# Nanobody variants against an Aureimonas DUF465 protein

The target is a DUF465 domain-containing protein from unclassified Aureimonas.

Target sequence: MADQEQASLRLQAARLRQEHTDFDAAIDAMERMGCDRLQIQRMKKKKLAVKDRLQDVEDQIIPDISA

Starting nanobody, numbered sequentially like the target: QVQLVESGGGLVQAGDSLRLSCAASGLISNIIFMGWFRQAPGREREFVASITLGGGAFYGTDSVKGRFAISRDNAKNTMYLQMNSLKPEDTAVYYCAAQVRLRGGGKEDYWGQGTQVTVSS

Computed backbone of the complex, before any changes:
Amino acid sequence: MADQEQASLRLQAARLRQEHTDFDAAIDAMERMGCDRLQIQRMKKKKLAVKDRLQDVEDQIIPDISA
Amino acid sequence: QVQLVESGGGLVQAGDSLRLSCAASGLISNIIFMGWFRQAPGREREFVASITLGGGAFYGTDSVKGRFAISRDNAKNTMYLQMNSLKPEDTAVYYCAAQVRLRGGGKEDYWGQGTQVTVSS
């Protein structure tokens, strides 16, 4: 059913938003605490990949236009 | 003010396990980040793992994620790092760290004194 597909996409998007937020917090801590710059760059690349996946999932979600 | 006290480090053999603890005290209601960092001699500091207020775990590398597990006991205000299948390359001083949100919207960083983990082959 299309409704089950949309619910699954919304759940997946919520999980990706949380993952992106977790990356932000970890990267900020790494920068403030003086971590290895190569590790920070790798983490930033992973964060961008999460953002790309989130955008792809959100593009498949049908907006609520009932108003 | 937040105080962080690490414990659980030691000397072990490759393949062994250790469980690190970080007990937080003081004005802990404003903690927005808790995590583990490590530093080996002659190496730059490395992020190991962090845990969110909701209990979500985040790891610095895939190698650590497959072997280490971070958890938090909110009743004791204690964060744990279970380290399994330890390797000589895990040898380091492990630091517990926390960030506190200040009323003005800024952040303040707190470190424990560190606990030594030494893994012999």

Every structure here, and every gain, loss or tie in binding, is computed rather than measured.

## 1. What comes of isoleucine in place of the binder's Tyr59, tyrosine in place of Gln99 and arginine in place of Lys107?

Predicted affinity is lower, so the starting design remains the template, the best so far. In CDR3, Tyr99 adds a hydrogen bond to target Asp28, and Arg107 keeps the salt bridge there but loses a backbone hydrogen bond to target Arg32. Ile59 gives up a marginal contact. Packing against target Met30 and Met33 also thins, which may outweigh the new bond.

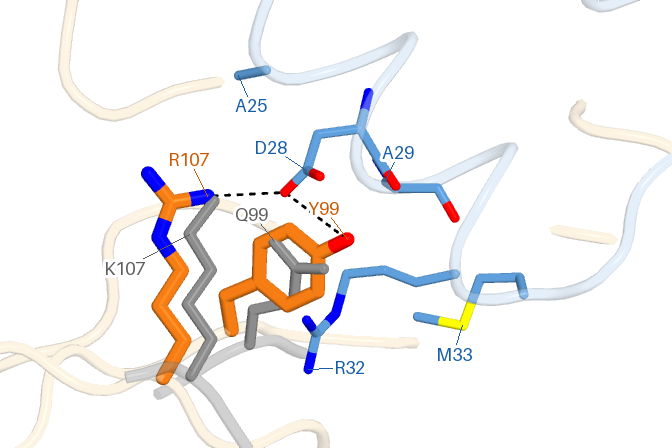
Tyr99 and Arg107 near target Asp28, Ala29 and Arg32, with old side chains gray, new ones orange and target residues blue. Only one of the repeated predictions is pictured each time, with dashes for its possible hydrogen bonds; a bond that most other predictions lack is treated as absent in the text.

## 2. How about aspartate in place of Thr52, tyrosine in place of Phe58 and arginine in place of Lys107?

Predicted binding is about the same, and the template stays. In CDR2, Tyr58 gains a hydrogen bond to target Asp22, but Asp52 brings a negative charge beside that same acid, so the effects may cancel. Arg107 reproduces the lysine's contacts.

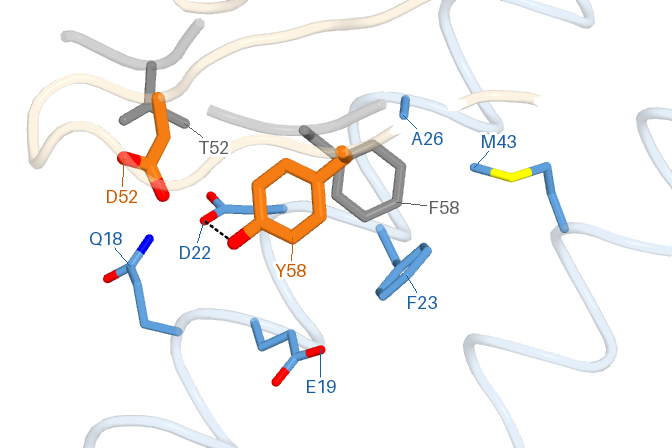
Tyr58 and Asp52 near target Glu19, Asp22 and Phe23.

## 3. What does tyrosine in place of Phe58 do alone?

It is predicted to boost binding and enters the template. The ring leaves target Ala26 and Met43 for Glu19, keeps Asp22 and Phe23, and hydrogen-bonds to Asp22. A hydroxyl plausibly suits this acidic stretch of helix. The binder's Gly60 also gains a backbone hydrogen bond to target Gln39. The other swaps in variant 2 apparently masked the benefit.

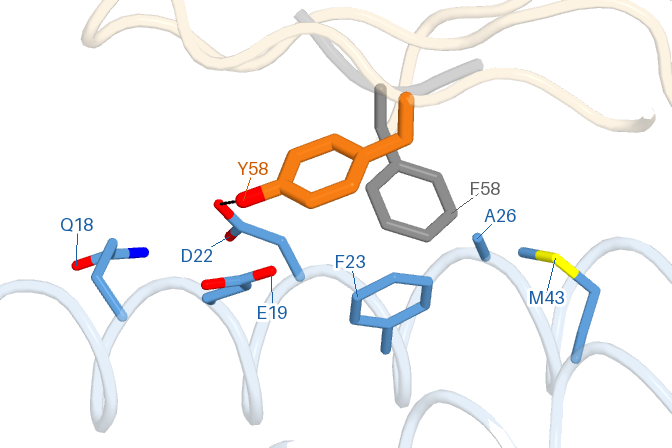
Tyrosine in place of Phe58, near target Glu19, Asp22 and Phe23.

## 4. What follows from leucine in place of the binder's Phe33 and phenylalanine in place of Tyr58?

The variant is predicted to bind far more weakly and is dropped. Phe58 forfeits the hydrogen bond to target Asp22. In CDR1, Phe33 lay against target Ala26 and Ala29, whereas leucine only grazes Ala25. Alanines leave a flat helix face that a broad ring probably covers better.

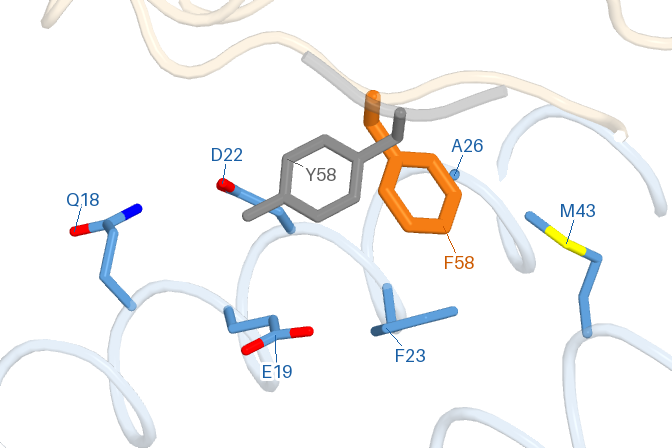
Phenylalanine in place of Tyr58, near target Asp22, Phe23, Ala26 and Met43.

## 5. What about leucine in place of Tyr58, glycine in place of Ala97 and serine in place of Asp109?

Predicted affinity is higher, and all three swaps join the template. Leu58 keeps touching target Asp22 and Phe23 without the hydrogen bond. Gly97 and Ser109 withdraw from target Met33, and the salt bridge from position 109 to target Arg32 disappears. Although the binder's Phe47 regains target Ala26, these mostly lost contacts do not explain the gain.

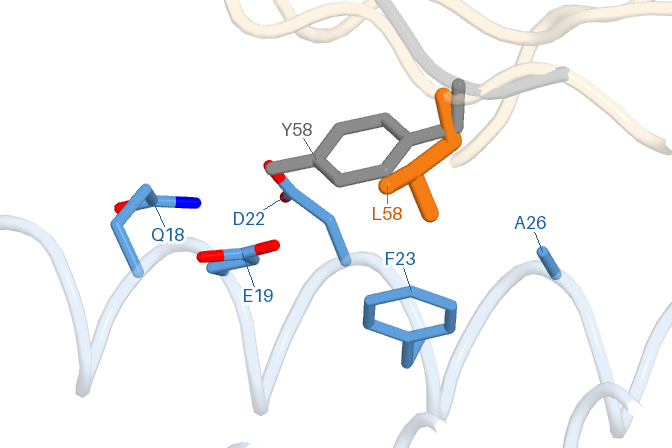
Leucine in place of Tyr58, near target Asp22 and Phe23.

## 6. What happens with tryptophan in place of Phe33, leucine in place of Ser50 and histidine in place of Tyr59?

The swaps are predicted to impair binding and are not kept. Trp33 holds target Ala25 and Ala29 but loses Ala26, which Leu50 now covers along with Ala25. His59, like the tyrosine, only brushes target Met43. The binder's Lys107 loses its salt bridge to target Asp28. Extra bulk over the alanines may shift the fit.

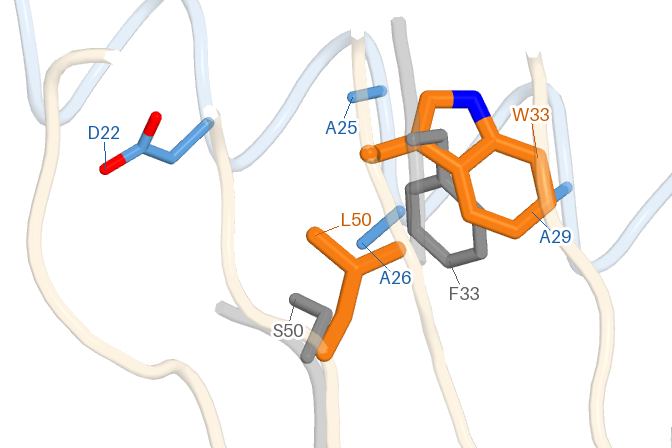
Trp33 and Leu50 near target Ala25, Ala26 and Ala29.

## 7. What is the effect of leucine in place of Arg101 and tyrosine in place of Ser109?

This variant is predicted to bind more tightly and becomes the template. Ser109 hardly reached target Arg32, but tyrosine rests against it and hydrogen-bonds to target Asp28. Position 101 makes no lasting contact before or after, so Tyr109 is the likelier contributor, though it is not tested alone.

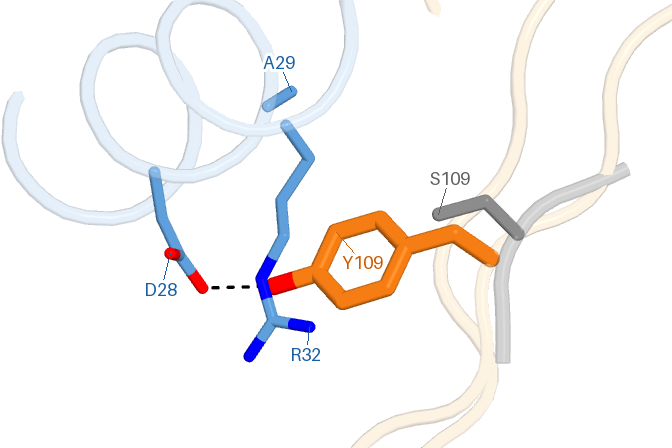
Tyrosine in place of Ser109, near target Asp28 and Arg32.

## 8. Does serine in place of Leu53 matter?

Predicted affinity is essentially unchanged, and the template keeps leucine. Neither side chain at this CDR2 position holds a contact with the target. A new contact between the binder's Tyr95 and target Met33 brings no evident benefit.

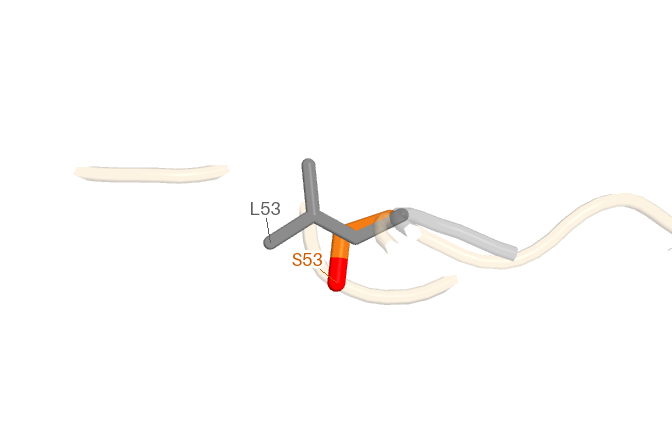
Serine in place of Leu53, with no target residue close enough to draw.

## 9. What comes of phenylalanine in place of Leu58, threonine in place of Gln99 and aspartate in place of Tyr109?

Predicted affinity is much lower, so the template stands. Phe58 adds target Ala26 and Met43, but Thr99 loses the glutamine's hydrogen bond to the backbone of target Ala25. Asp109 trades the bond to target Asp28 for a salt bridge with Arg32 and contact with Met33. The binder's Phe37 comes away from target Ala29 and Met30, suggesting a looser hydrophobic core.

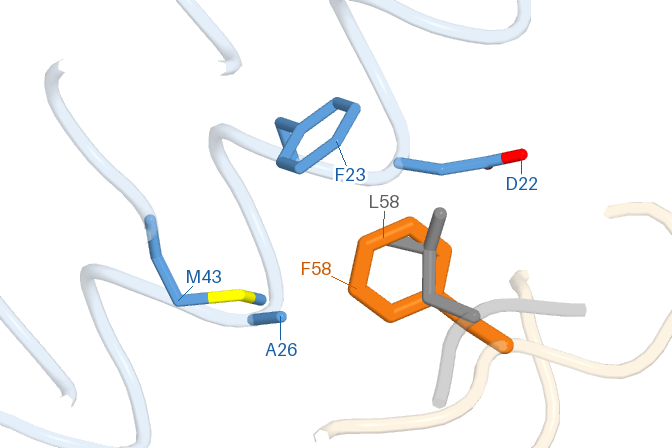
Phenylalanine in place of Leu58, near target Asp22, Phe23, Ala26 and Met43.

## 10. And with just phenylalanine in place of Leu58 and threonine in place of Gln99?

The pair is predicted to diminish binding and is set aside. Phe58 adds target Ala26, while the binder's Phe47 loses it. Hydrogen bonds from positions 52 and 99 to target Asp22 and Ala25 both go, the latter perhaps because threonine is too short. The drop is smaller than in variant 9, implying that Asp109 adds to the cost there.

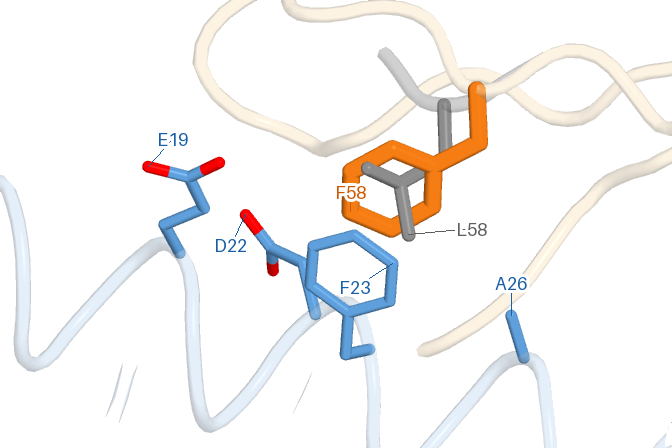
Phenylalanine in place of Leu58, near target Glu19, Asp22, Phe23 and Ala26.

## 11. How do serine in place of Leu53, phenylalanine in place of Leu58 and aspartate in place of Tyr109 fare?

Together they are predicted to bind more weakly, leaving the template unchanged. Ser53 remains out of contact, and Phe58 extends to target Ala26 and Met43. Asp109 again pairs with target Arg32 at the expense of the Asp28 bond. As in variant 9, the binder's Phe37 loses target Ala29 and Met30, which the salt bridge seemingly cannot offset.

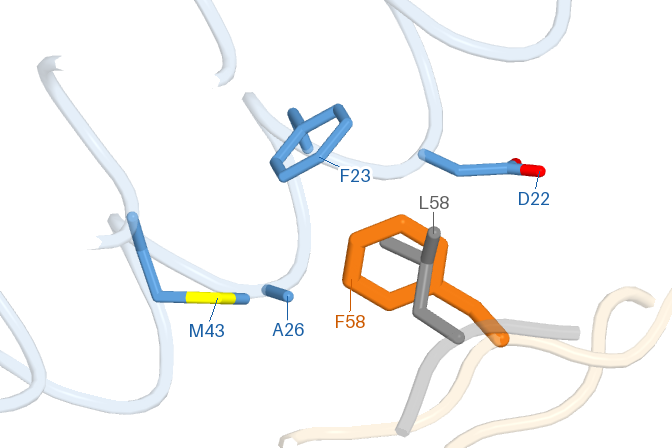
Phenylalanine in place of Leu58, beside target Asp22, Phe23, Ala26 and Met43.

## 12. What about tyrosine in place of Ser50 and methionine in place of Thr52?

They are predicted to impair binding severely and are dropped. Tyr50 presses on target Asp22 and Ala26, where serine only skimmed Ala26. Met52 still touches Asp22 but lacks threonine's hydroxyl to bond with it. The binder's Phe37 and Phe47 lose target Ala29 and Ala26 respectively, so the added bulk may prop the surfaces apart.

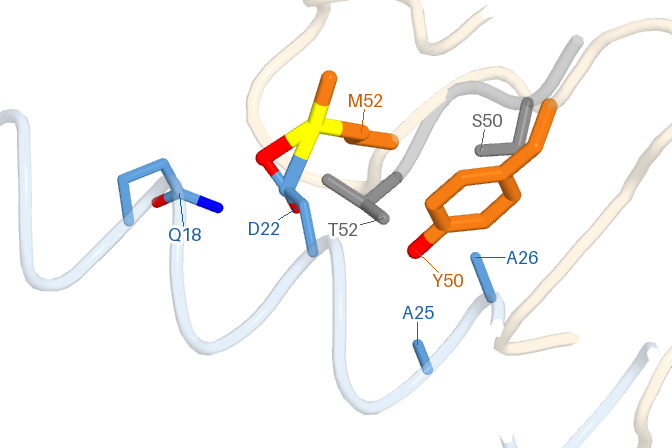
Tyr50 and Met52 near target Asp22, Ala25 and Ala26.

## 13. What follows from threonine in place of Leu58, arginine in place of Gly97 and alanine in place of Lys107?

Predicted affinity is far lower, and the template stays. The complex cannot be modelled reliably, so the new contacts are unknown. In the template, Leu58 meets target Asp22 and Phe23, while Gly97 and Lys107 lightly touch target Met33 and Asp28. A long, charged arginine beside Met33 might fit poorly, but that is conjecture.

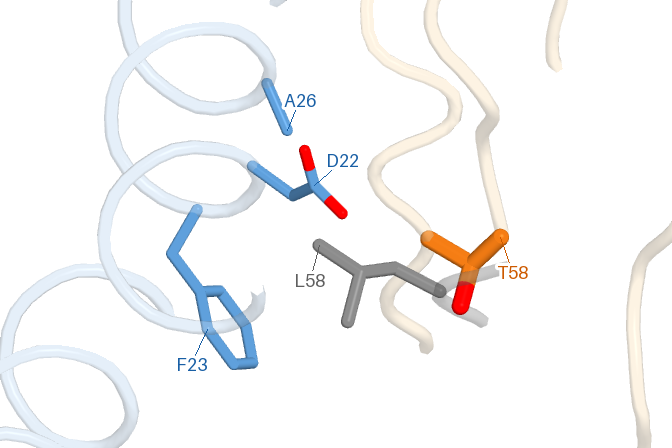
Threonine in place of Leu58, with target Asp22, Phe23 and Ala26.

## 14. What happens with valine in place of Phe33, tyrosine in place of Gly54 and lysine in place of Leu58?

The variant is predicted to bind much more weakly and is discarded. Lys58 keeps leucine's contacts and adds a salt bridge to target Glu19, while Tyr54 just reaches target Gln18. Val33 retains target Ala25 but uncovers Ala26 and Ala29. As in variant 4, losing the ring is a plausible cause.

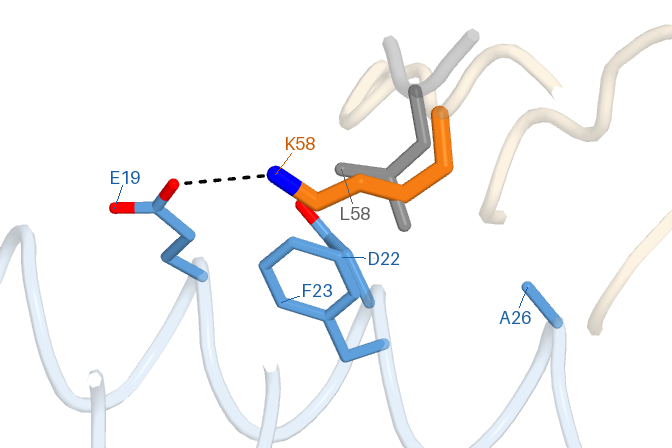
Lysine in place of Leu58, near target Glu19, Asp22 and Phe23.

## 15. What is the effect of leucine in place of Gly54 and aspartate in place of Leu58?

These swaps are predicted to diminish binding, so neither is kept. Leu54 makes a new contact with target Gln18. Asp58 still touches target Phe23 but puts a negative charge near Asp22, and repulsion probably outweighs the extra packing.

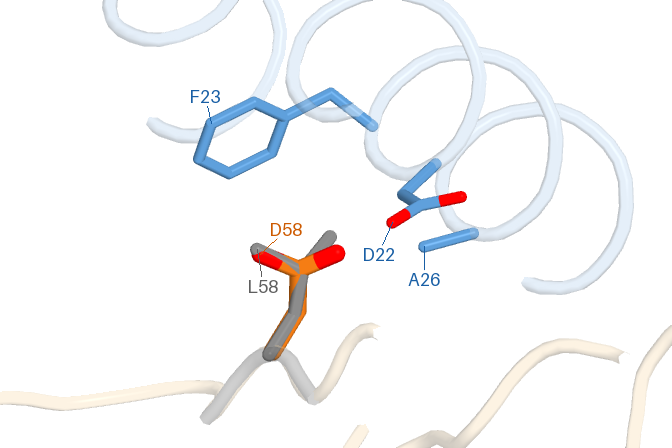
Aspartate in place of Leu58, near target Asp22 and Phe23.

## 16. How do proline in place of Phe33 and isoleucine in place of Leu58 fare?

Predicted affinity is lower, and the template holds. Ile58 preserves leucine's contacts and adds target Ala26. Pro33 makes only a glancing contact with target Ala25, where phenylalanine spanned Ala25, Ala26 and Ala29, making it the likelier source of the loss.

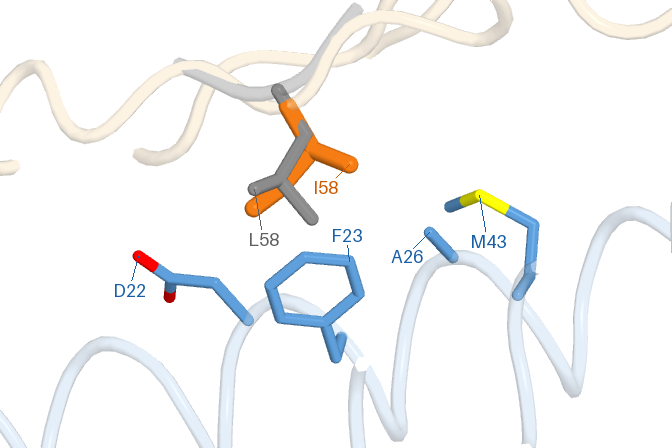
Isoleucine in place of Leu58, near target Asp22, Phe23 and Ala26.

## 17. What comes of lysine in place of Leu58 and isoleucine in place of Tyr109?

The pair is predicted to impair binding and is not adopted. Lys58 again forms a salt bridge with target Glu19. Ile109 loses the tyrosine's hold on target Asp28 and Arg32. The binder's Gln99 picks up a hydrogen bond to Asp28, but the new polar contacts apparently fall short of compensating.

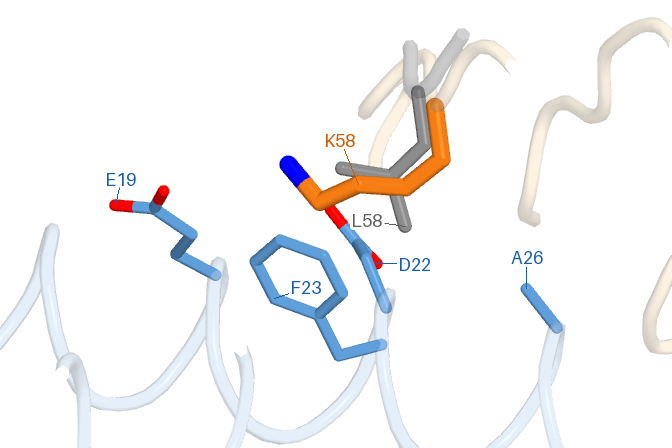
Lysine in place of Leu58, beside target Glu19, Asp22 and Phe23.

## Which design comes out best?

Variant 7 does, carrying Leu58, Gly97, Leu101 and Tyr109. It is predicted to bind far more tightly than the starting nanobody, with a confidently modelled interface.

Final sequence: QVQLVESGGGLVQAGDSLRLSCAASGLISNIIFMGWFRQAPGREREFVASITLGGGALYGTDSVKGRFAISRDNAKNTMYLQMNSLKPEDTAVYYCGAQVLLRGGGKEYYWGQGTQVTVSS

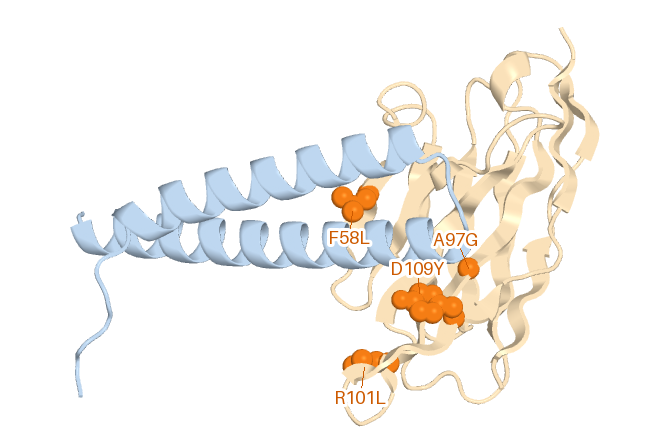
The final complex, with the target pale blue, the binder pale orange and side chains that differ from the start as orange spheres.

## What does this target want from a binder?

The predictions favor aromatic cover for the target's alanines and methionines. The binder's Phe33 spans target Ala25, Ala26 and Ala29, while framework Phe37, Phe47 and Trp111 between them cover Met30, Met33 and Met43. Binder Arg45 hydrogen-bonds to the backbone at target Met33 and Asp36. These framework residues are never varied, so only their contacts support them.

Around this core, the predictions favor uncharged hydrogen-bonding side chains: Thr52 for target Asp22, Gln99 for the Ala25 backbone, and Tyr109 for Asp28, with its ring against Arg32. At binder position 58, beside target Phe23, leucine features in the best design, and tyrosine outperforms phenylalanine directly.

They disfavor replacing Phe33, adding bulk at binder position 50 and placing acids near target Asp22, and an added salt bridge does not guarantee a gain. Most swaps come in groups, so these preferences for single positions remain inferences.